# Shaping a nanobody to a helical face of a Shinella DUF982 protein

The site on this DUF982 domain-containing protein from Shinella poses a problem of mixed chemistry. Its helices expose nonpolar and aromatic side chains among charged ones, so a binder must cover the former without stranding the latter away from water. All structures and outcomes here are computed, and none has been tested experimentally.

Target: MPTTHWNRKLGILLPGALRPRFIEDIGNAMYVLAELWPVTYGKAYQRALAFCARALEGRGSAVRARLAFIAAAREARVQIVS

Starting nanobody: EVQLVESGGGLVQPGGSLRLSCAASGYTRSSKLYGWYRQAPGKGREFVAAIGRGKVKYYADSVKGRFTISRDNSKNTVYLQMNSLRAEDTAVYYCAAFNLKRLSKYYWGQGTQVTVSS

Co-folded model of the target and the binder:
């Protein structure tokens, strides 16, 4: 069953943001990682991009993409708020 | 290196249809994932649809059932068929290509305006 939707949305507070951004689909997660992330390096960052891309291609797991995104947030010290 | 040019935007009444095209040139053979994003005035850019190498298609919940993404590899072109358009679909629509092998970069087009107004 291919899905890019997360059962629970994930809130993050990007550096400099006035309010949290809530993410519940992998397309928006990829946009956040590629365009809004505070860094462009790191093993967890690269894995999150790869897992999100594979899930969008139908070759991965939405659960693994979510976990990889959380790991990238920890690596970059991006606060998770939910 | 990769260039994306969108076309097909315009002014349409609610309930109407438009078909957007995104012509790709450059090193597009290595791009495995294409998508459409949109940005309404005063808002952030948001995901609309994506299509992968295996032609698996994904849509944001807000457009599911109304929009269809497709690609024609012989023409290096990605399409977005938009039906049952609503005022909330008014935005600049951007084509995007993702190439994870070359620095995990998005390549963006310049955008095409879609305006849904009665």
């Amino acid at each position: 069953m291919p899905t890019t939707h997360w059962n629970r949305k994930l809130g993050i507070l990007l550096p400099g943001a006035l309010r949290p951004r809530f993410i519940e689909d992998i397309g928006n997660a990829m946009y956040v990682l590629a365009e809004l992330w505070p860094v462009t390096y790191g093993k967890a960052y690269q894995r999150a991009l790869a897992f999100c891309a594979r899930a969008l291609e139908g070759r991965g797991s939405a659960v693994r993409a979510r976990l990889a995104f959380i790991a990238a947030a920890r690596e970059a010290r991006v606060q998770i708020v939910s | 290196e990769v260039q994306l040019v969108e076309s097909g935007g315009g002014l349409v009444q609610p309930g109407g249809s438009l078909r957007l095209s995104c012509a790709a040139s450059g090193y597009t053979r290595s791009s495995k994932l294409y998508g459409w994003y949109r940005q309404a005035p005063g808002k952030g850019r948001e995901f609309v649809a994506a299509i992968g190498r295996g032609k698996v298609k994904y849509y944001a919940d807000s457009v599911k059932g109304r929009f269809t993404i497709s690609r024609d590899n012989s023409k290096n072109t990605v399409y977005l068929q938009m039906n049952s358009l609503r005022a909330e679909d008014t935005a600049v629509y951007y084509c995007a290509a993702f190439n994870l092998k070359r620095l995990s970069k998005y390549y963006w087009g310049q955008g095409t305006q879609v305006t849904v107004s009665s």

Residues are numbered sequentially along each chain, not by an antibody scheme. Each step alters the nanobody and is compared with the current lead, initially the starting design.

## 1. Position 56

Isoleucine replaces Val56, a CDR2 residue lying against the target's Glu57 and Gly58. Once this substitution is made, the predicted interaction is preserved. Isoleucine touches only Gly58, so its extra carbon apparently buys nothing, and the lead stands.

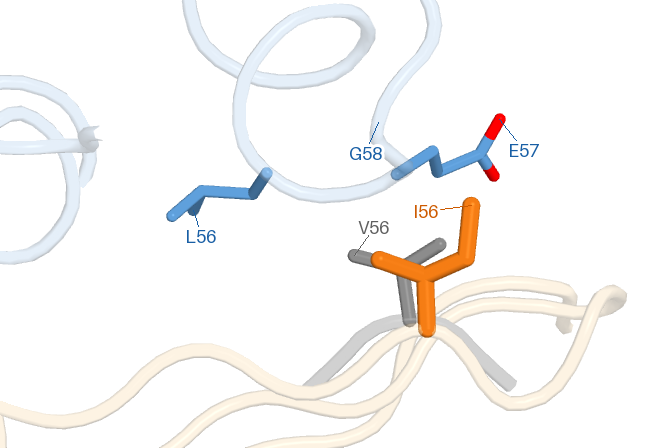
Isoleucine in place of Val56 near target Leu56, Glu57 and Gly58, with the old side chain gray, the new orange and the target blue. Only one of the repeated predictions is pictured each time, with dashes for its possible hydrogen bonds; the text goes by what most predictions agree on, which may be fewer bonds.

## 2. Positions 33 and 52

Isoleucine replaces CDR1's Leu33, which contacts target Met30, Ala53 and Leu56, and serine replaces CDR2's Gly52, which grazes target Glu57. With the pair, the modelled complex holds about as before. Ile33 shifts to Leu56 and Glu57, while Ser52 rests against Glu57. Both seem to fit, but neither is kept.

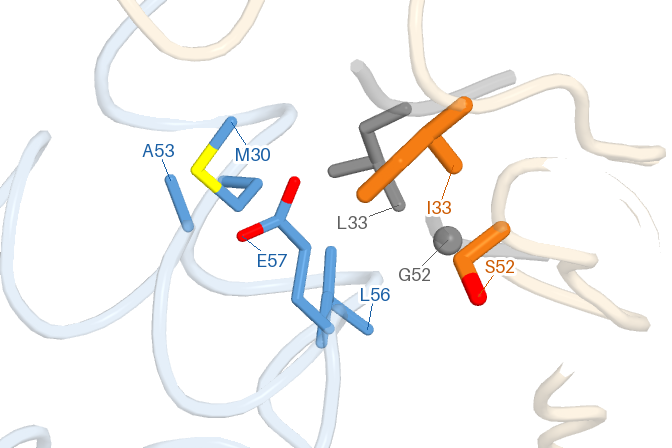
Ile33 and Ser52 with target Met30, Ala53, Leu56 and Glu57.

## 3. Positions 98 and 104

In CDR3, serine replaces Phe98, which lies on target Met30, and glycine replaces Ser104, which brushes target Leu49. Predicted affinity afterwards stands far below that of the current lead, and no reliable binding arrangement emerges. Uncovering Met30 or loosening the loop could each be responsible.

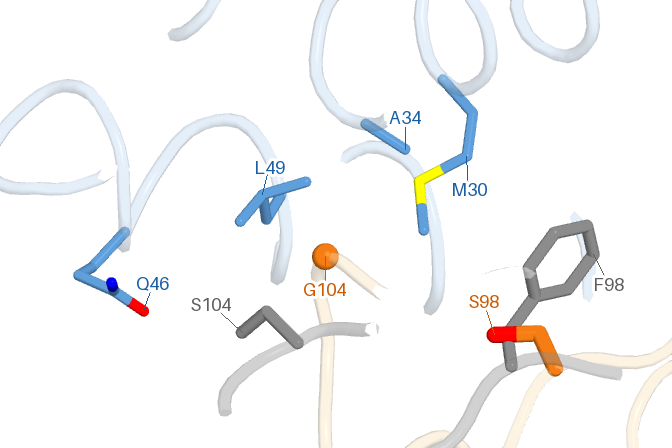
Ser98 and Gly104 with target Met30, Ala34, Gln46 and Leu49.

## 4. Positions 33 and 100

Alanine takes the place of Leu33, and aspartate that of CDR3's Leu100; both leucines touch target Ala53. Under these substitutions, predicted binding is much worse, and the nanobody cannot be placed with confidence. Removing nonpolar bulk while bringing a carboxylate near target Glu57 plausibly hurts, though the two effects cannot be separated.

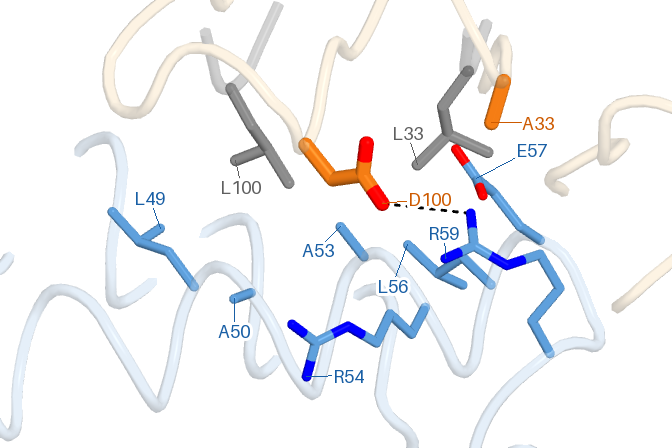
Ala33 and Asp100 with target residues including Ala53, Leu56 and Glu57.

## 5. Positions 98 and 100

Glutamate replaces Phe98, the partner of target Met30, and phenylalanine replaces Leu100, the partner of target Ala53. Against the current lead, this variant is predicted to be far weaker, with no dependable pose. A charge should suit Met30 poorly, although the bulky ring at 100 may also contribute.

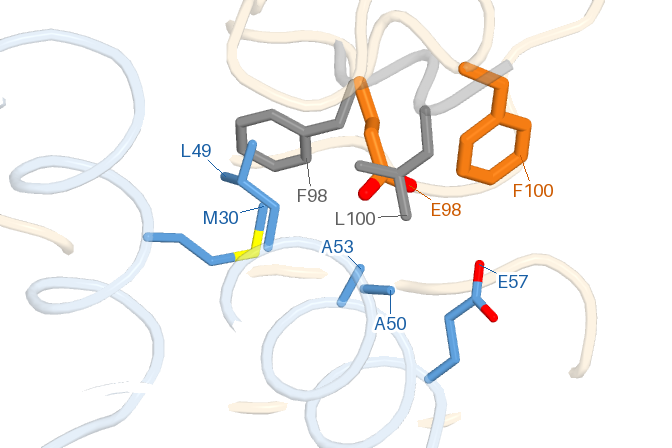
Glu98 and Phe100, laid onto the earlier design's pose, with target Met30, Leu49 and Ala53.

## 6. Position 52

Aspartate alone replaces Gly52, which only skims target Glu57. Once it is introduced, the predicted interaction is severely undermined and the pose becomes uncertain. Since serine is accommodated in step 2, the likely trouble is greater bulk and a negative charge beside the glutamate.

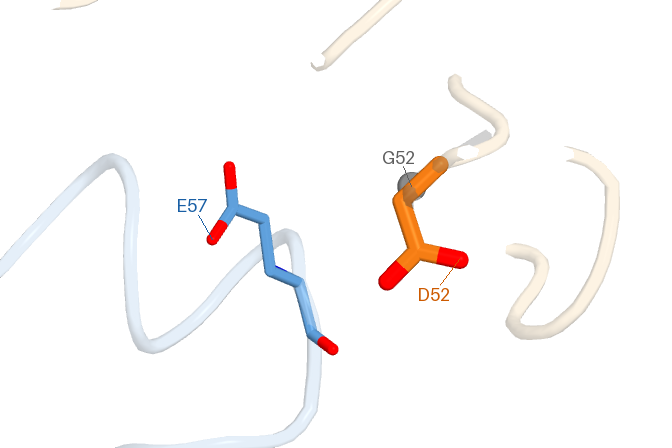
Aspartate in place of Gly52 beside target Glu57.

## 7. Positions 33 and 100

Threonine replaces Leu33, which spans target Met30, Ala53 and Leu56, and methionine replaces Leu100, next to Ala53. With both changes, the modelled complex stays about as stable. Thr33 hardly reaches the target, but Met100 touches Ala53 and Glu57, and the nanobody's Phe98 gains target Leu56. Neighbours may thus compensate for a smaller residue at 33. The lead is unchanged.

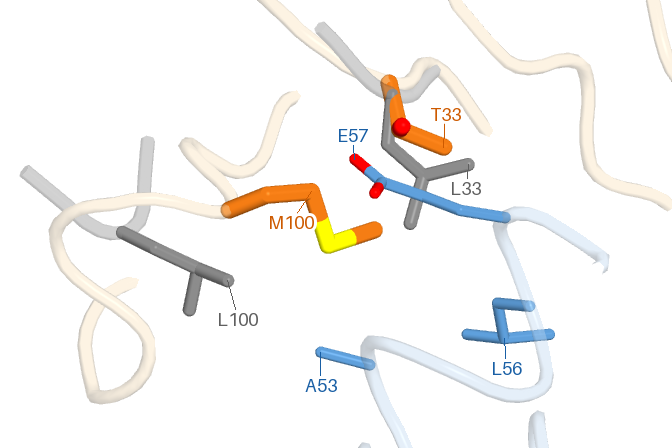
Thr33 and Met100 with target Ala53, Leu56 and Glu57, the old binder laid onto the new pose.

## 8. Positions 58 and 100

Proline replaces CDR2's Tyr58, and lysine replaces Leu100 beside target Ala53. The tyrosine covers target Thr3, Thr4, Leu56 and Gly58 and hydrogen-bonds to the backbone of Ala55. Predicted affinity remains roughly level with that of the current lead, which stays. Pro58 retains Thr4 and Leu56, Lys100 finds no lasting partner, and the nanobody's Phe47 gains target Leu56. Neither the tyrosine's hydrogen bond nor the leucine's contact appears essential.

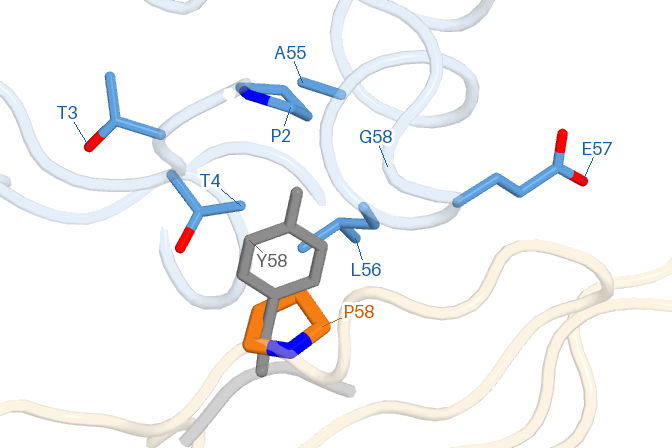
Proline in place of Tyr58 with target residues including Thr4, Ala55 and Leu56.

## 9. Position 52

Threonine replaces Gly52, at the fringe of target Glu57. Under this substitution, predicted binding is worse, and no trustworthy pose results. Threonine is neutral, so charge cannot be the whole story at 52. The position probably has room for serine but little more.

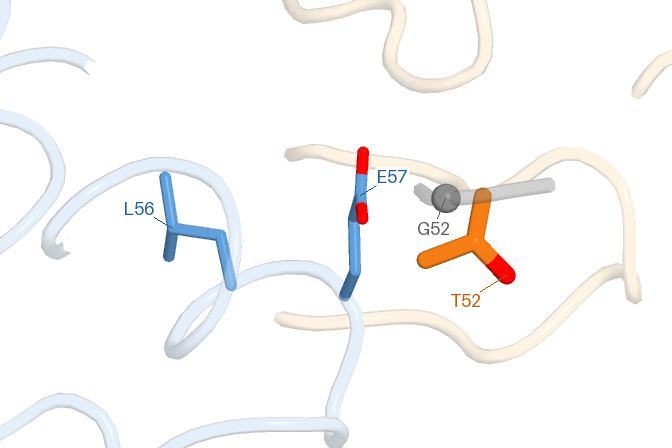
Threonine in place of Gly52 with target Leu56 and Glu57.

## 10. Positions 58 and 106

Tryptophan replaces Tyr58, between the target's N-terminal segment and Leu56, and glycine replaces CDR3's Tyr106. The latter lies on target Met30, Tyr31 and Ala34 and hydrogen-bonds to the Tyr31 backbone. Relative to the current lead, the pair is predicted to be about equivalent. Trp58 adds target Pro2 and bonds to the Leu56 backbone, the Gly106 backbone bonds to target Glu35, and Phe98 reaches target Ala34. These gains may offset the lost ring, but the pair is not adopted.

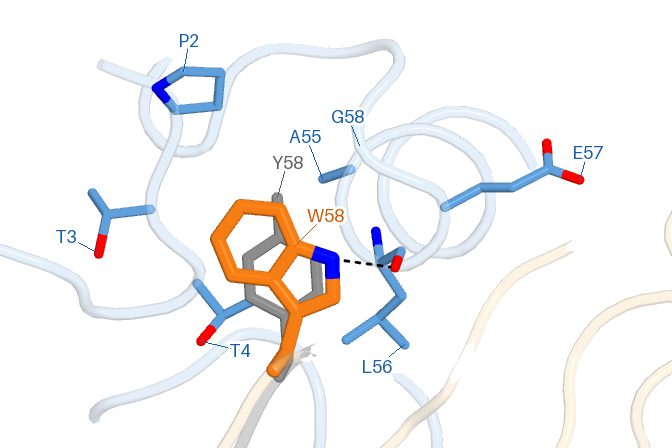
Tryptophan in place of Tyr58 with target residues including Pro2, Thr4 and Leu56.

## 11. Position 106

Serine alone replaces Tyr106, which covers target Met30, Tyr31 and Ala34. Once this change is made, the predicted interaction is strengthened, and the variant becomes the current lead. Ser106 hydrogen-bonds to target Glu35. The nanobody's Leu103 and Ser104 reach target Ala50 and Tyr45 respectively, while its Leu100 leaves Ala53. The benefit may come from CDR3 resettling as much as from the new bond.

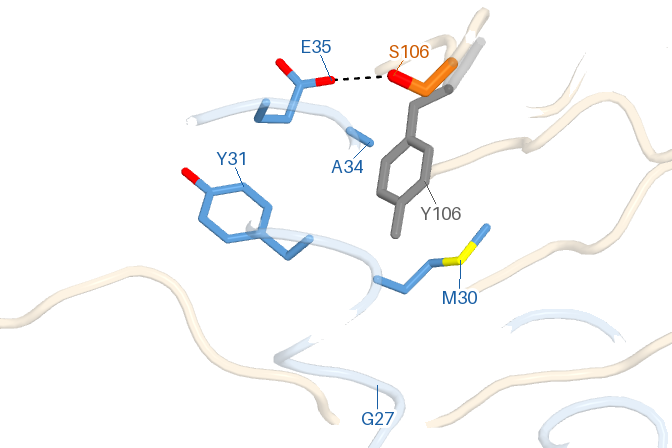
Serine in place of Tyr106 with target residues including Met30, Tyr31 and Glu35.

## 12. Positions 58 and 106

Valine replaces Tyr58, now touching target Pro2, Thr4 and Leu56 and bonded to the Gly58 backbone. Phenylalanine replaces Ser106, the partner of target Glu35. Owing to these substitutions, the modelled complex strengthens, and both are carried forward.

Val58 keeps Pro2, Thr4 and Leu56, while Phe106 covers Met30, Tyr31 and Glu35. The nanobody's Leu33, Phe47 and Phe98 gain target Glu57, Leu56 and Ala53 respectively, as its Leu103 and Ser104 release Leu49 and Tyr45. Closer nonpolar packing may outweigh the lost hydrogen bonds, but neither substitution can be credited alone.

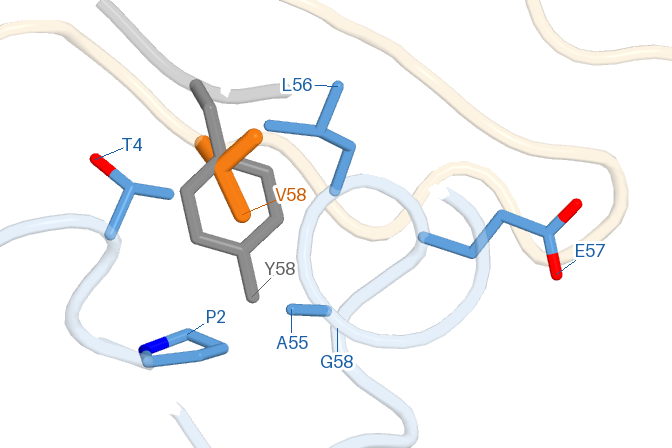
Valine in place of Tyr58 with target residues including Pro2, Thr4 and Leu56.

## 13. Position 104

Valine replaces Ser104, which in the current lead hydrogen-bonds to target Gln46. Predicted affinity after the substitution is essentially unchanged. Val104 leans on target Leu49, apparently trading a polar contact for a nonpolar one of similar worth. Serine is retained.

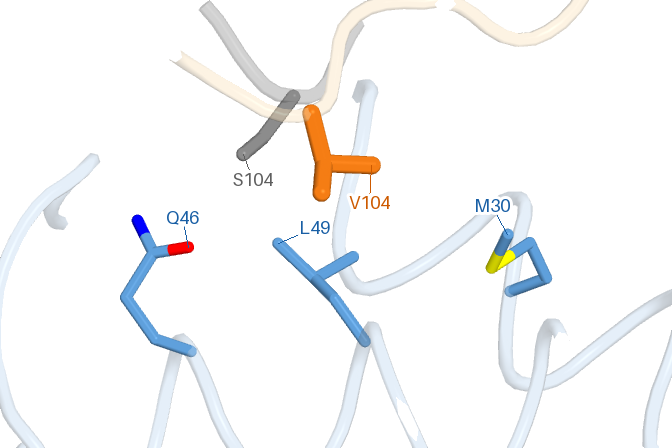
Valine in place of Ser104 with target Met30, Gln46 and Leu49.

## 14. Positions 104 and 106

Alanine replaces Ser104, the partner of target Gln46, and tryptophan replaces Phe106, which rests on target Met30, Tyr31 and Glu35. Under this pair, predicted binding is far worse. Ala104 merely grazes target Ala34 and Leu49, and Trp106 keeps only Met30. Because step 13 shows the serine's bond to be dispensable, an oversized indole is the likelier cause, though it is not tested alone.

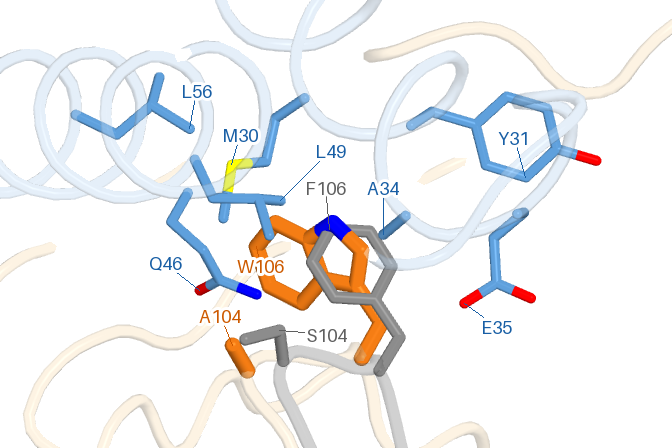
Ala104 and Trp106 with target residues including Met30, Tyr31, Glu35 and Gln46.

## 15. Position 98

Leucine replaces Phe98, which now bridges target Met30, Leu49 and Ala53. Compared with the current lead, the variant is predicted to be weaker. Leu98 reaches only Met30, suggesting that this patch needs the ring's breadth as well as its hydrophobicity, consistent with steps 3 and 5.

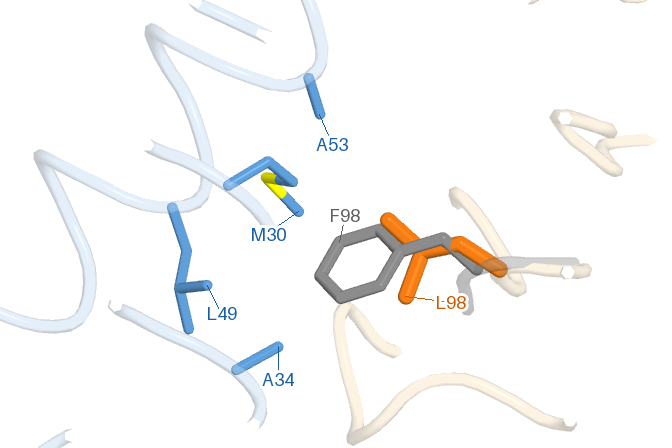
Leucine in place of Phe98 with target Met30, Ala34, Leu49 and Ala53.

## 16. Positions 31 and 32

In CDR1, isoleucine replaces Ser31 and arginine replaces Lys32; neither original residue holds a steady contact with the target. Once both are installed, the predicted interaction is strengthened, giving a new lead. Arg32 lies against target Glu57 and forms a salt bridge with it, despite approaching the like-charged Arg59. Ile31 makes no persistent contact, and Phe98 loses target Ala53. The salt bridge is the natural explanation, but an indirect effect of isoleucine cannot be excluded.

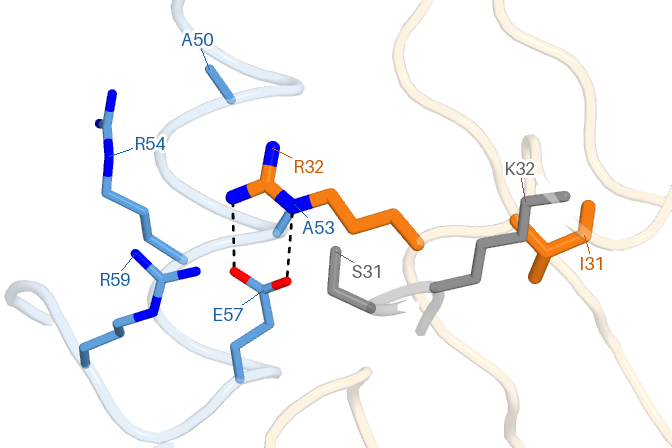
Ile31 and Arg32 with target residues including Glu57 and Arg59.

## 17. Position 56

Asparagine replaces Val56, which rests on target Glu57. With this substitution, the modelled complex holds much as before. Asn56 hydrogen-bonds to the Glu57 backbone, and the nanobody's Arg32 is no longer close to target Arg59. These seemingly helpful changes yield no clear gain, so valine stays.

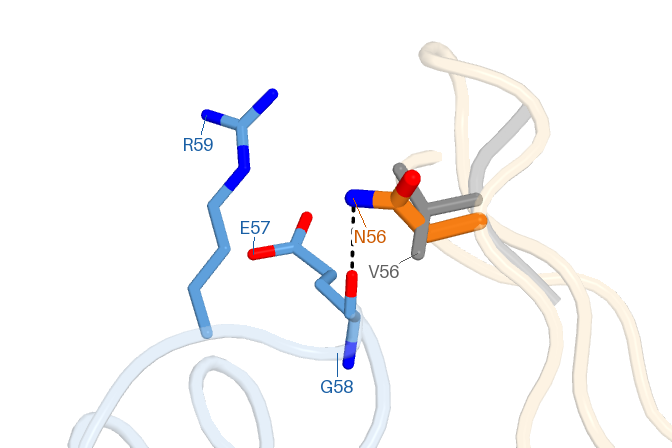
Asparagine in place of Val56 with target Glu57, Gly58 and Arg59.

## What the target asks of a binder

The best design comes from step 16, with Ile31, Arg32, Val58 and Phe106. Its interface is modelled with confidence, and its predicted binding is far better than that of the starting nanobody.

Final nanobody: EVQLVESGGGLVQPGGSLRLSCAASGYTRSIRLYGWYRQAPGKGREFVAAIGRGKVKVYADSVKGRFTISRDNSKNTVYLQMNSLRAEDTAVYYCAAFNLKRLSKFYWGQGTQVTVSS

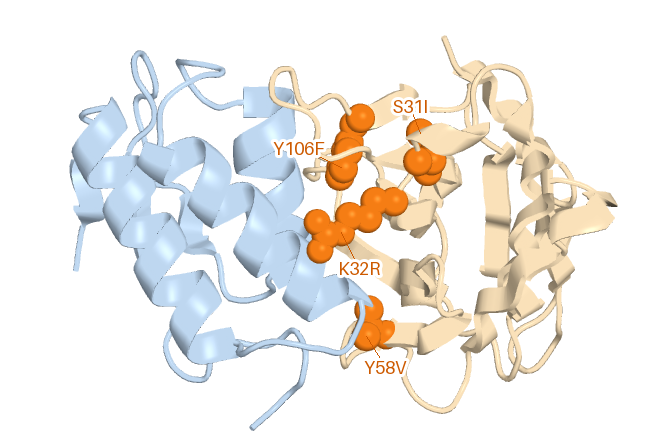
The final complex, with the target pale blue, the nanobody pale orange and side chains that differ from the start as orange spheres.

The predictions favor nonpolar cover for the target's helical face. The nanobody's Phe98 spans target Met30 and Leu49, and Phe106 covers Met30, Tyr31 and Ala34, although serine also serves at 106. Leu33 and Leu100 meet target Ala53, and a compact Val58 suffices against Thr4 and Leu56. The framework's Tyr37, Arg45 and Trp108 surround target Tyr31, with Trp108 bonding to Glu35, while Phe47 meets Gly27, Asn28 and Leu56. These framework residues are never varied, so their importance is inferred from contacts alone.

Near target Glu57, the predictions favor arginine at nanobody position 32, introduced together with Ile31, and glycine or serine at 52. Positions 56 and 58 tolerate varied side chains, and 104 accepts serine or valine. The choices to avoid are aspartate or threonine at 52, loss of the ring at 98 and, less certainly, tryptophan at 106 or alanine at 33 paired with aspartate at 100.